Researcher: How can a nanobody grip a surface that mixes greasy aromatic rings with charged side chains and polar backbone, which need partners once water is displaced? That is the problem on this Imm8 family immunity protein from Achromobacter.

The target is: MKVLALKYLGFGNESLNSFAPDHPKNFCLWLDLSIGFLDEDDGDFFQVGICTPTWLAHQVSIRQVVVPRNLLIVEEFCFDVIKKKIEEIIMQSARDSGAESMAALSRYFSWEFDI

The starting nanobody is: QVQLQESGGGLVQPGGSLRLSCAASGSISGIYQMGWYRQAPGKQREQVATIERDGSTSYADSVKGRFTISRDNAKNTVYLQMNSLKPEDTAVYYCNAKLEIDPFRRRSSWGQGTQVTVSS

The two are predicted to dock like this:
């Protein structure tokens, strides 16, 4: 039985385990993901933005309308909570085929092959 | 659209050197990071080196001290200087550019890859 797995979780040039934003209640950070089947070495690359309502409200005040894609909204930065949610989304996105699984993930994460 | 053109791969003996180049063209104004990734047969694609808009760099532990990423802004080109090459460095090397469409949307662009083979 095939299981989707998080193969890689990165954040620019920063260490994932020690990073915290300067303002944990007012930020937008983009994470890099590699996701593939557990029994395979290959995975596809995705990105997801993590932001707070305060940050979004400021963006709306500047731009009047925003059309965000692939954001997870959190009240405050907590790496373990964010990672757990990402893993839950991955688990619920598994389908019978790789193509269907990547399409399901693309509903949440910006997929490298999304045109 | 951003297009990435890699060059500089090839066959080299252990201990040798290669320099990879990646030229970016098209709608390049949103690029905030460029870098090199590699994928060996049967392995995951892994980050090798990245360079940010402000010039800061990051390297995988396995290549620190041997590889150097650099950028020529006038040519929109990044380079990977690879020294003291080992058989473990054998892989297809991919150029990557990360783009900010706006503060809420990001995309990646990938080159087609260039083969680096290190063997005696």
């Amino acid at each position: 039985m095939k299981v989707l797995a998080l193969k890689y979780l990165g954040f620019g040039n920063e260490s994932l385990n020690s990073f915290a934003p300067d303002h944990p209640k007012n930020f937008c950070l983009w994470l890099d993901l590699s996701i593939g089947f557990l029994d395979e070495d290959d995975g596809d690359f995705f990105q997801v933005g993590i932001c707070t309502p305060t940050w979004l409200a400021h963006q709306v005040s500047i731009r009047q309308v925003v059309v965000p894609r692939n954001l997870l909204i959190v009240e405050e930065f907590c790496f373990d909570v964010i990672k757990k949610k990402i893993e839950e989304i991955i688990m619920q996105s598994a389908r019978d085929s790789g193509a269907e699984s990547m399409a399901a993930l693309s509903r949440y994460f910006s997929w490298e092959f999304d045109i | 659209q951003v297009q990435l053109q890699e060059s500089g791969g090839g066959l080299v003996q252990p201990g040798g050197s290669l320099r990879l180049s990646c030229a970016a063209s098209g709608s390049i104004s949103g690029i905030y990071q460029m870098g090199w990734y590699r994928q060996a047969p049967g392995k995951q694609r892994e980050q090798v080196a990245t360079i940010e808009r402000d010039g800061s760099t990051s390297y995988a532990d396995s290549v620190k001290g041997r590889f150097t990423i650099s950028r020529d802004n006038a040519k929109n080109t990044v380079y990977l200087q690879m020294n003291s090459l080992k058989p473990e460095d054998t892989a297809v090397y991919y150029c990557n550019a990360k783009l900010e469409i706006d503060p809420f949307r990001r995309r990646s662009s990938w080159g087609q890859g260039t083969q680096v083979t290190v063997s005696s």

Modeller: The structures and binding effects are all computed, not measured, and may be mistaken. Numbering runs sequentially along each chain, without an antibody scheme. Initially, the binder's CDR3 loop lies against target Trp30, Trp55 and Arg69, its framework covers target Phe45, and CDR2 meets target Asn13.

Researcher: What does Arg107Asn do in CDR3?

Modeller: It is predicted to leave binding about the same, so the starting design remains the running best. The arginine sits near the similarly charged target Arg69, but the new design has no reliable pose to show whether removing it eases repulsion.

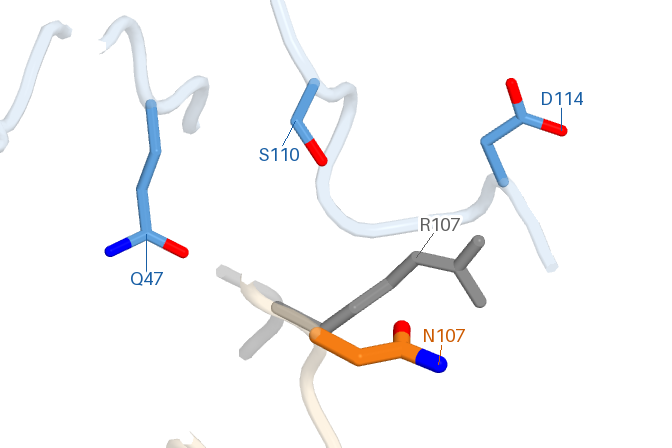
Arg107Asn is shown with the old side chain gray, the new one orange, and target Gln47, Ser110 and Asp114 blue. Only one of the repeated predictions is pictured each time, with dashes for its possible hydrogen bonds; the discussion ignores those that don't recur across predictions.

Researcher: And Tyr32Trp in CDR1 with Phe104Trp in CDR3?

Modeller: That pair is predicted to weaken binding and is dropped. Tyr32 hydrogen-bonds to target Gln47, while Phe104 nestles among target Trp55, Val66 and Pro68. Larger rings may fit poorly, though their placement is uncertain.

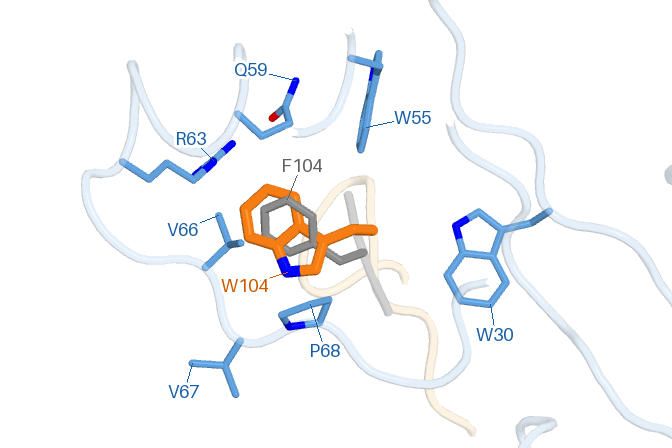
Phe104Trp appears among target Trp55, Gln59, Arg63, Val66 and Pro68.

Researcher: What about Arg106His with Ser108Arg, both in CDR3?

Modeller: They are predicted to strengthen binding greatly, making this the running best. His106 keeps the packing against target Trp30 and the backbone hydrogen bond to target Ser110, and adds a hydrogen bond to that tryptophan. Where serine made little contact, Arg108 forms a salt bridge with target Asp32 and lies against target Phe45. Binder Arg45 also pairs with target Glu112. Either edit could drive the gain.

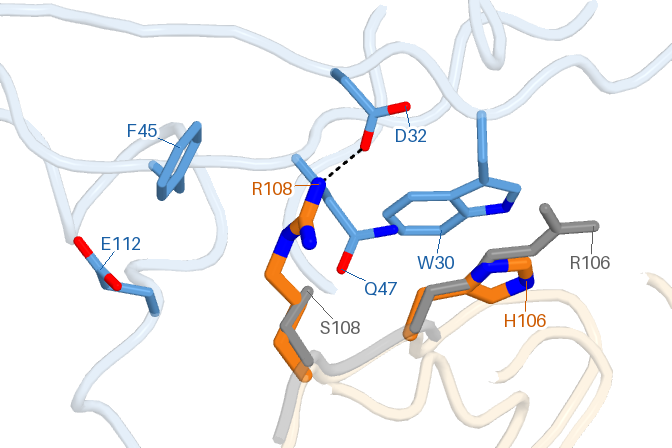
Arg106His and Ser108Arg are shown with target Trp30, Asp32 and Phe45.

Researcher: How does Tyr32Thr with Arg107Pro fare?

Modeller: Binding is predicted to weaken sharply, so neither stays. Tyr32 and Arg107 hydrogen-bond to target Gln47 and Ser110 respectively. Threonine may fall short and proline may distort the loop, but no dependable pose confirms this.

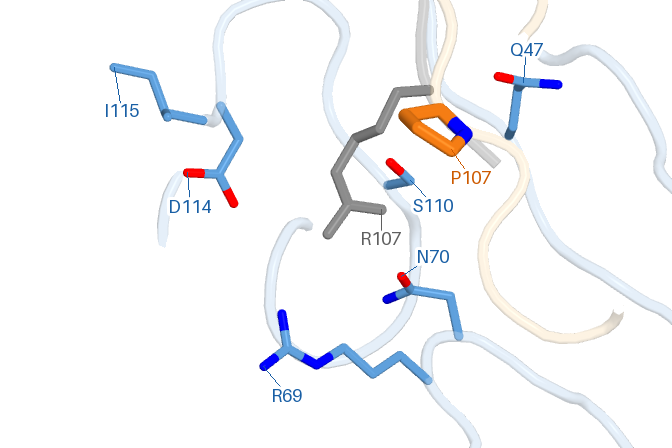
Arg107Pro is drawn near target Arg69, Ser110 and Asp114.

Researcher: Suppose Arg107Pro comes with Phe104Leu instead?

Modeller: This too is predicted to weaken binding greatly and is discarded. It replaces both a well-packed ring and the residue bonding to target Ser110. The new arrangement is unresolved; proline is common to both setbacks but is never tested alone.

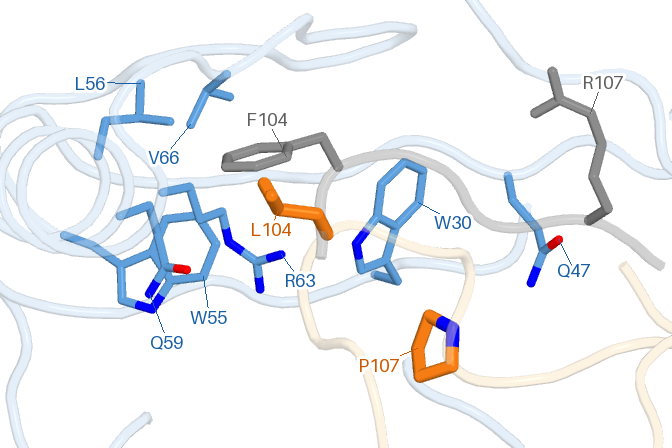
Phe104Leu and Arg107Pro appear with target Trp30, Trp55 and Val66.

Researcher: What follows from Ser58Phe in CDR2 and Arg105Tyr in CDR3?

Modeller: Together they are predicted to strengthen binding, and both carry forward. Phe58 still rests against target Asn13, without serine's hydrogen bond. Tyr105 keeps the packing on target Arg69 while removing a positive charge, which plausibly suits that neighbour. Binder Arg107 also leaves that arginine's vicinity, trading its hydrogen bond with target Ser110 for one to the backbone of target Asp114.

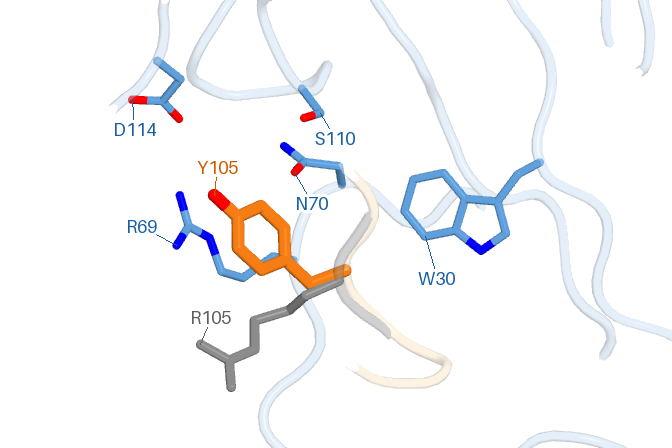
Arg105Tyr is shown beside target Trp30, Arg69 and Asn70.

Researcher: And Lys98His with Arg108Gly in CDR3?

Modeller: The pair is predicted to weaken binding severely, so the running best stands. Both salt bridges to target Asp32 disappear: His98 only grazes it, and Gly108 offers just a backbone hydrogen bond to target Gln47. The acid seems to want positive partners.

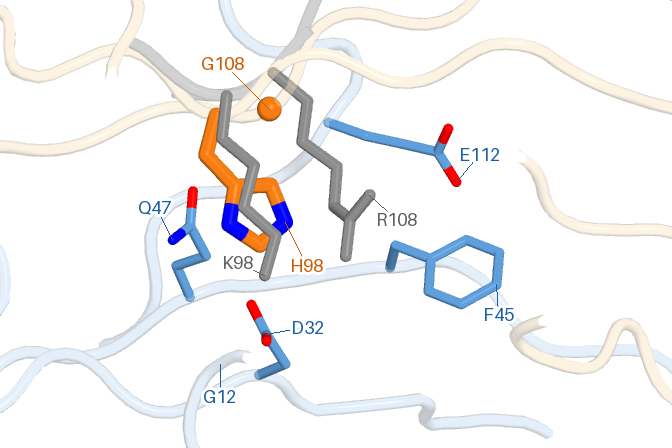
Lys98His and Arg108Gly are drawn with target Asp32, Phe45 and Gln47.

Researcher: What does Phe104Pro do alone?

Modeller: It is predicted to weaken binding greatly and is set aside. Besides packing around target Trp55, Phe104 makes a backbone-to-backbone hydrogen bond with target Arg69. Proline is rigid and lacks an amide hydrogen, so it may disrupt that pairing, although its pose is uncertain.

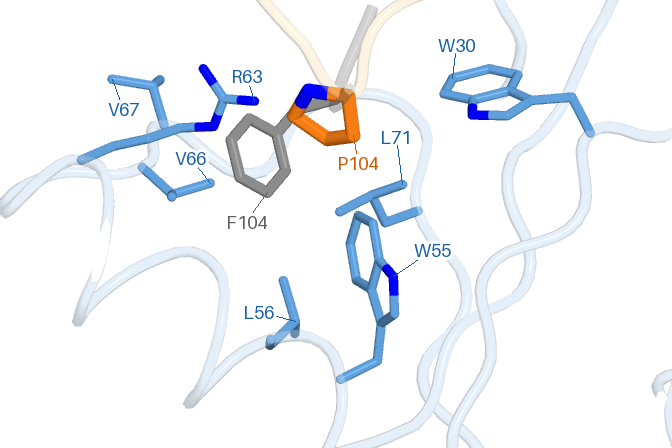
Phe104Pro appears among target Trp55, Leu56, Val66 and Leu71.

Researcher: How about His106Arg with Arg107Gly?

Modeller: Binding is predicted to weaken substantially, and neither edit is kept. Arg106 still lies against target Trp30 but loses histidine's hydrogen bond, and binder Pro103 loses its backbone bond to the same residue. Gly107 gives up the bond to target Asp114.

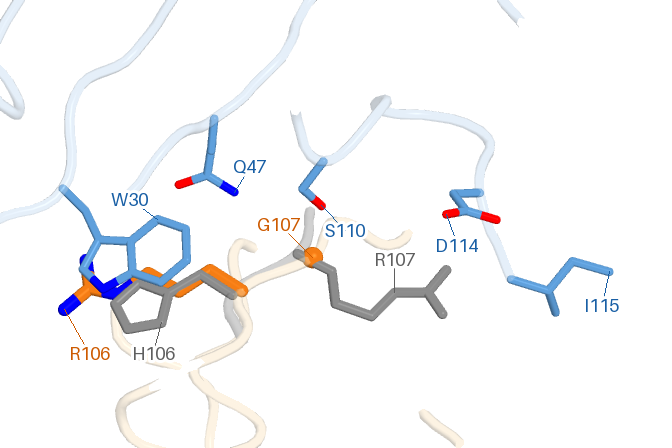
His106Arg and Arg107Gly are shown with target Trp30, Ser110 and Asp114.

Researcher: And Thr57Ser in CDR2?

Modeller: Predicted binding is essentially unchanged, and threonine stays. Neither residue makes lasting contact with the target.

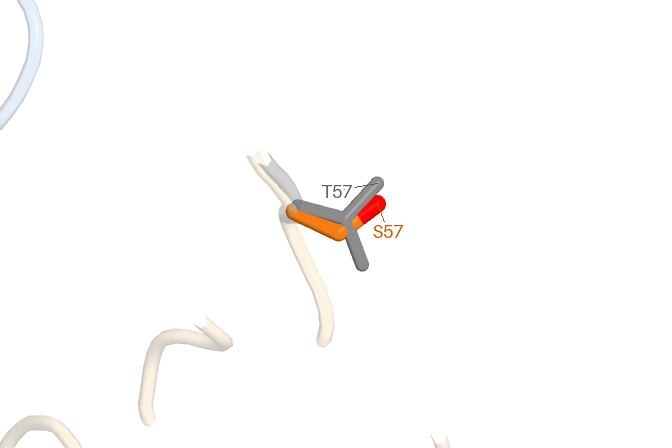
Thr57Ser is shown with no target residue close enough to draw.

Researcher: What happens with Arg108Ile?

Modeller: This edit is predicted to weaken binding greatly, so arginine remains. Isoleucine touches target Gln47 but forfeits the salt bridge to target Asp32 and the contact with target Phe45. Binder Arg45 also loses its bridge to target Glu112. Reach and positive charge both appear valuable here.

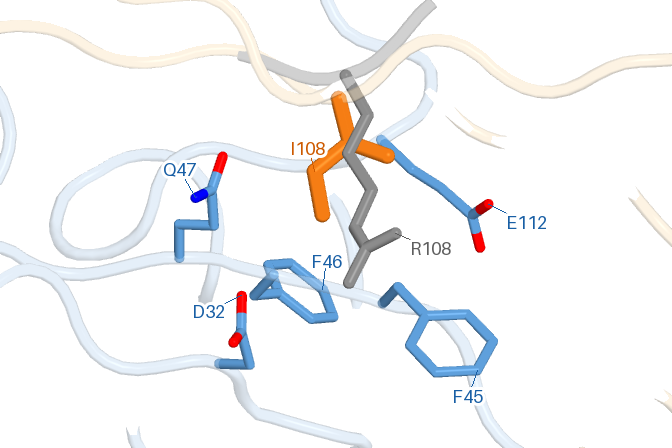
Arg108Ile is drawn beside target Asp32, Phe45, Gln47 and Glu112.

Researcher: And Phe104Gly?

Modeller: It is predicted to strengthen binding, giving a new running best. The ring's packing disappears, but glycine's backbone hydrogen-bonds to the backbones of both target Arg69 and Asn70. Binder Asp102 now settles against target Val66 and Val67, bonding to the latter's backbone. Glycine probably allows a closer backbone fit, which rigid proline would not.

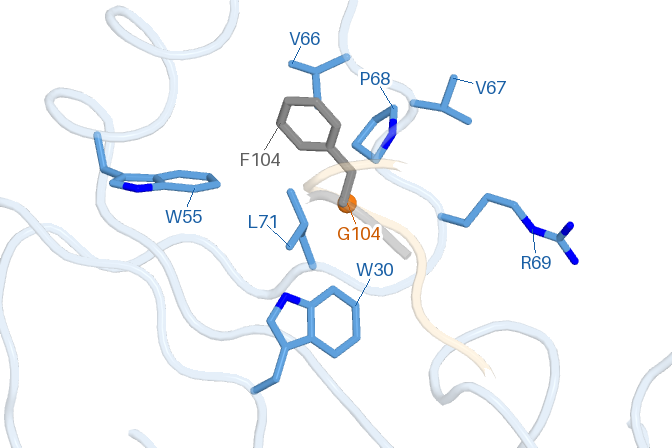
Phe104Gly appears with target Trp55, Val66, Val67 and Arg69.

Researcher: What does His106Arg do by itself?

Modeller: It is predicted to weaken binding sharply, so histidine stays. Target Trp30 again loses its hydrogen bonds with binder positions 106 and 103, and binder Arg108 loses its salt bridge to target Asp32. Some contacts appear elsewhere, but the compact histidine seems to seat the whole loop better.

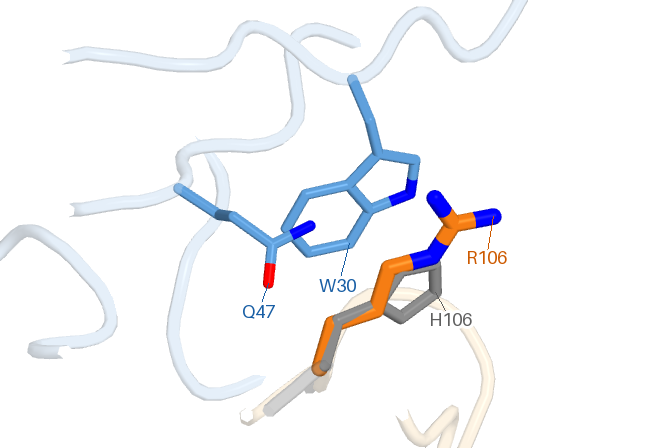
His106Arg is shown near target Trp30 and Gln47.

Researcher: How do Asp102Leu and Pro103Gln fare in CDR3?

Modeller: They are predicted to weaken binding greatly and are dropped. Leu102 loses aspartate's hold on target Val66 and Val67. Gln103 merely brushes target Trp55, where proline packed against it and bonded to target Trp30. The binder also docks differently, so the damage may extend beyond these positions.

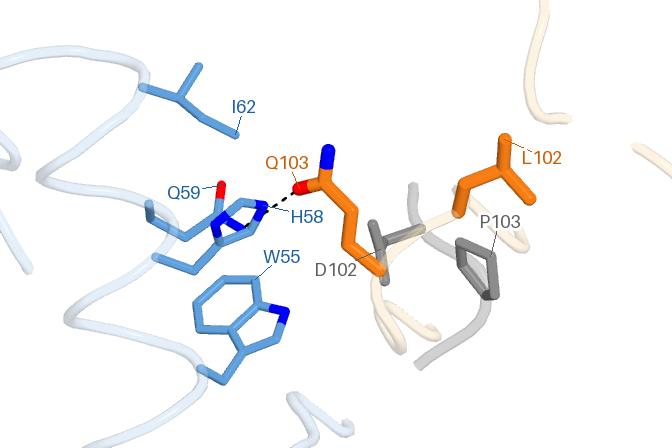
Asp102Leu and Pro103Gln appear near target Trp55, His58, Gln59 and Ile62, with the old binder overlaid on the new pose.

Researcher: What about Glu100Phe with Pro103Leu, in the same loop?

Modeller: Binding is predicted to weaken severely, leaving the running best unchanged. Glu100 scarcely reaches target Arg63, whereas Pro103 contacts target Trp30, Trp55 and Arg63. Losing proline could matter, but paired edits and an uncertain pose leave the cause open.

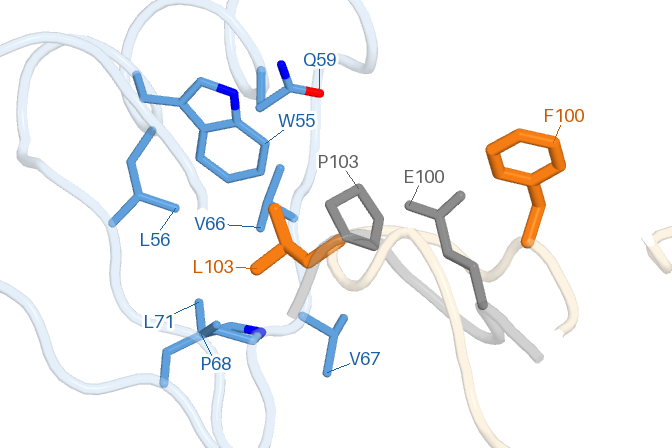
Glu100Phe and Pro103Leu are drawn with target Trp55, Gln59 and Val66.

Researcher: And Phe58Glu with Arg107Tyr?

Modeller: This combination is predicted to weaken binding greatly and is not kept. Glu58 swaps packing on target Asn13 for a hydrogen bond to its backbone. Tyr107 only skims the surface, where arginine bonded to target Asp114 and rested on target Ile115. Binder Pro103 also loses its bond to target Trp30.

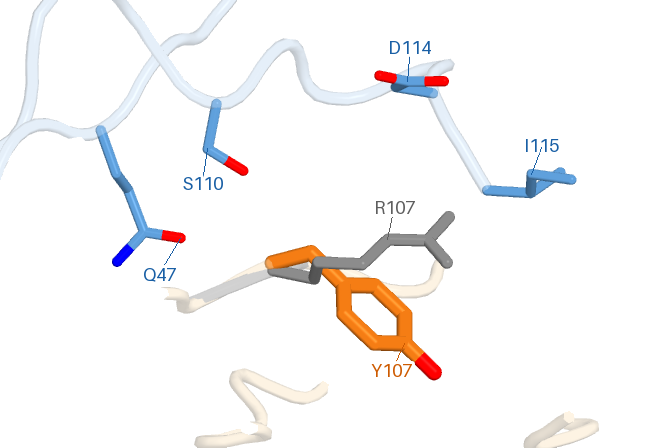
Arg107Tyr is shown beside target Ser110, Asp114 and Ile115.

Researcher: Suppose Arg107Tyr comes with Tyr105Pro?

Modeller: Again binding is predicted to weaken sharply, and both are discarded. The edits remove the tyrosine that packs against and hydrogen-bonds to target Arg69, plus the arginine holding target Asp114. Their replacements cannot be placed reliably.

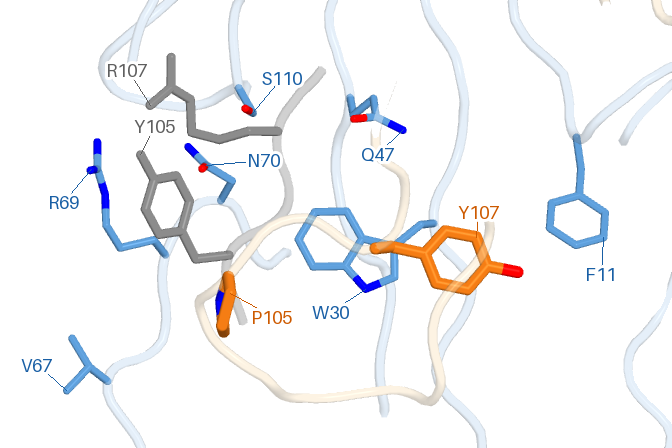
Tyr105Pro and Arg107Tyr appear with target Trp30, Arg69, Asn70 and Ser110.

Researcher: Which design is best overall?

Modeller: The one carrying Ser58Phe, Phe104Gly, Arg105Tyr, Arg106His and Ser108Arg. It is predicted to bind far more strongly than the start, with a confidently modelled interface.

Its sequence is: QVQLQESGGGLVQPGGSLRLSCAASGSISGIYQMGWYRQAPGKQREQVATIERDGSTFYADSVKGRFTISRDNAKNTVYLQMNSLKPEDTAVYYCNAKLEIDPGYHRRSWGQGTQVTVSS

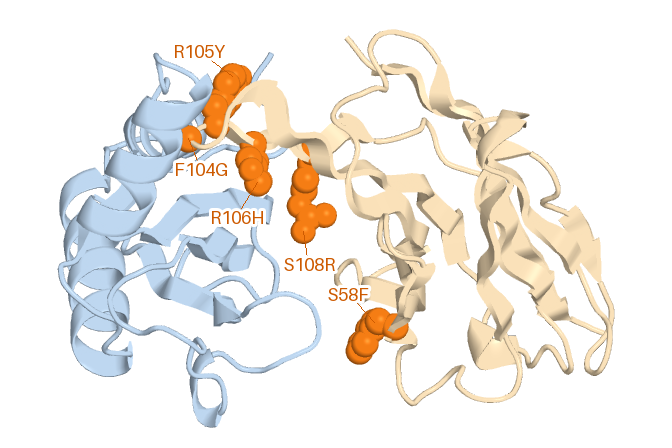
The final complex shows the target pale blue, the binder pale orange, and side chains differing from the start as orange spheres.

Researcher: So what does this target want from a binder?

Modeller: The predictions favor a CDR3 that combines close backbone pairing with well-placed polar side chains. Single edits give the clearest support: glycine at 104 against the backbone of target Arg69 and Asn70, histidine at 106 bonding to target Trp30, and arginine at 108 joining binder Lys98 at target Asp32.

Paired edits suggest, less firmly, keeping the binder's Asp102 and Arg107 for hydrogen bonds to target backbone, Pro103 against target Trp55, and aromatic rings at 58 and 105. Framework Tyr37, Arg45 and Trp110 cover target Phe45, though none is varied.

The predictions disfavor stripping positive charge from around target Asp32, arginine at 106, and proline at 104, with proline also suspect at 105 and 107. They also caution against judging a side chain by its packing alone, since removing even a well-packed ring can let the loop fit better.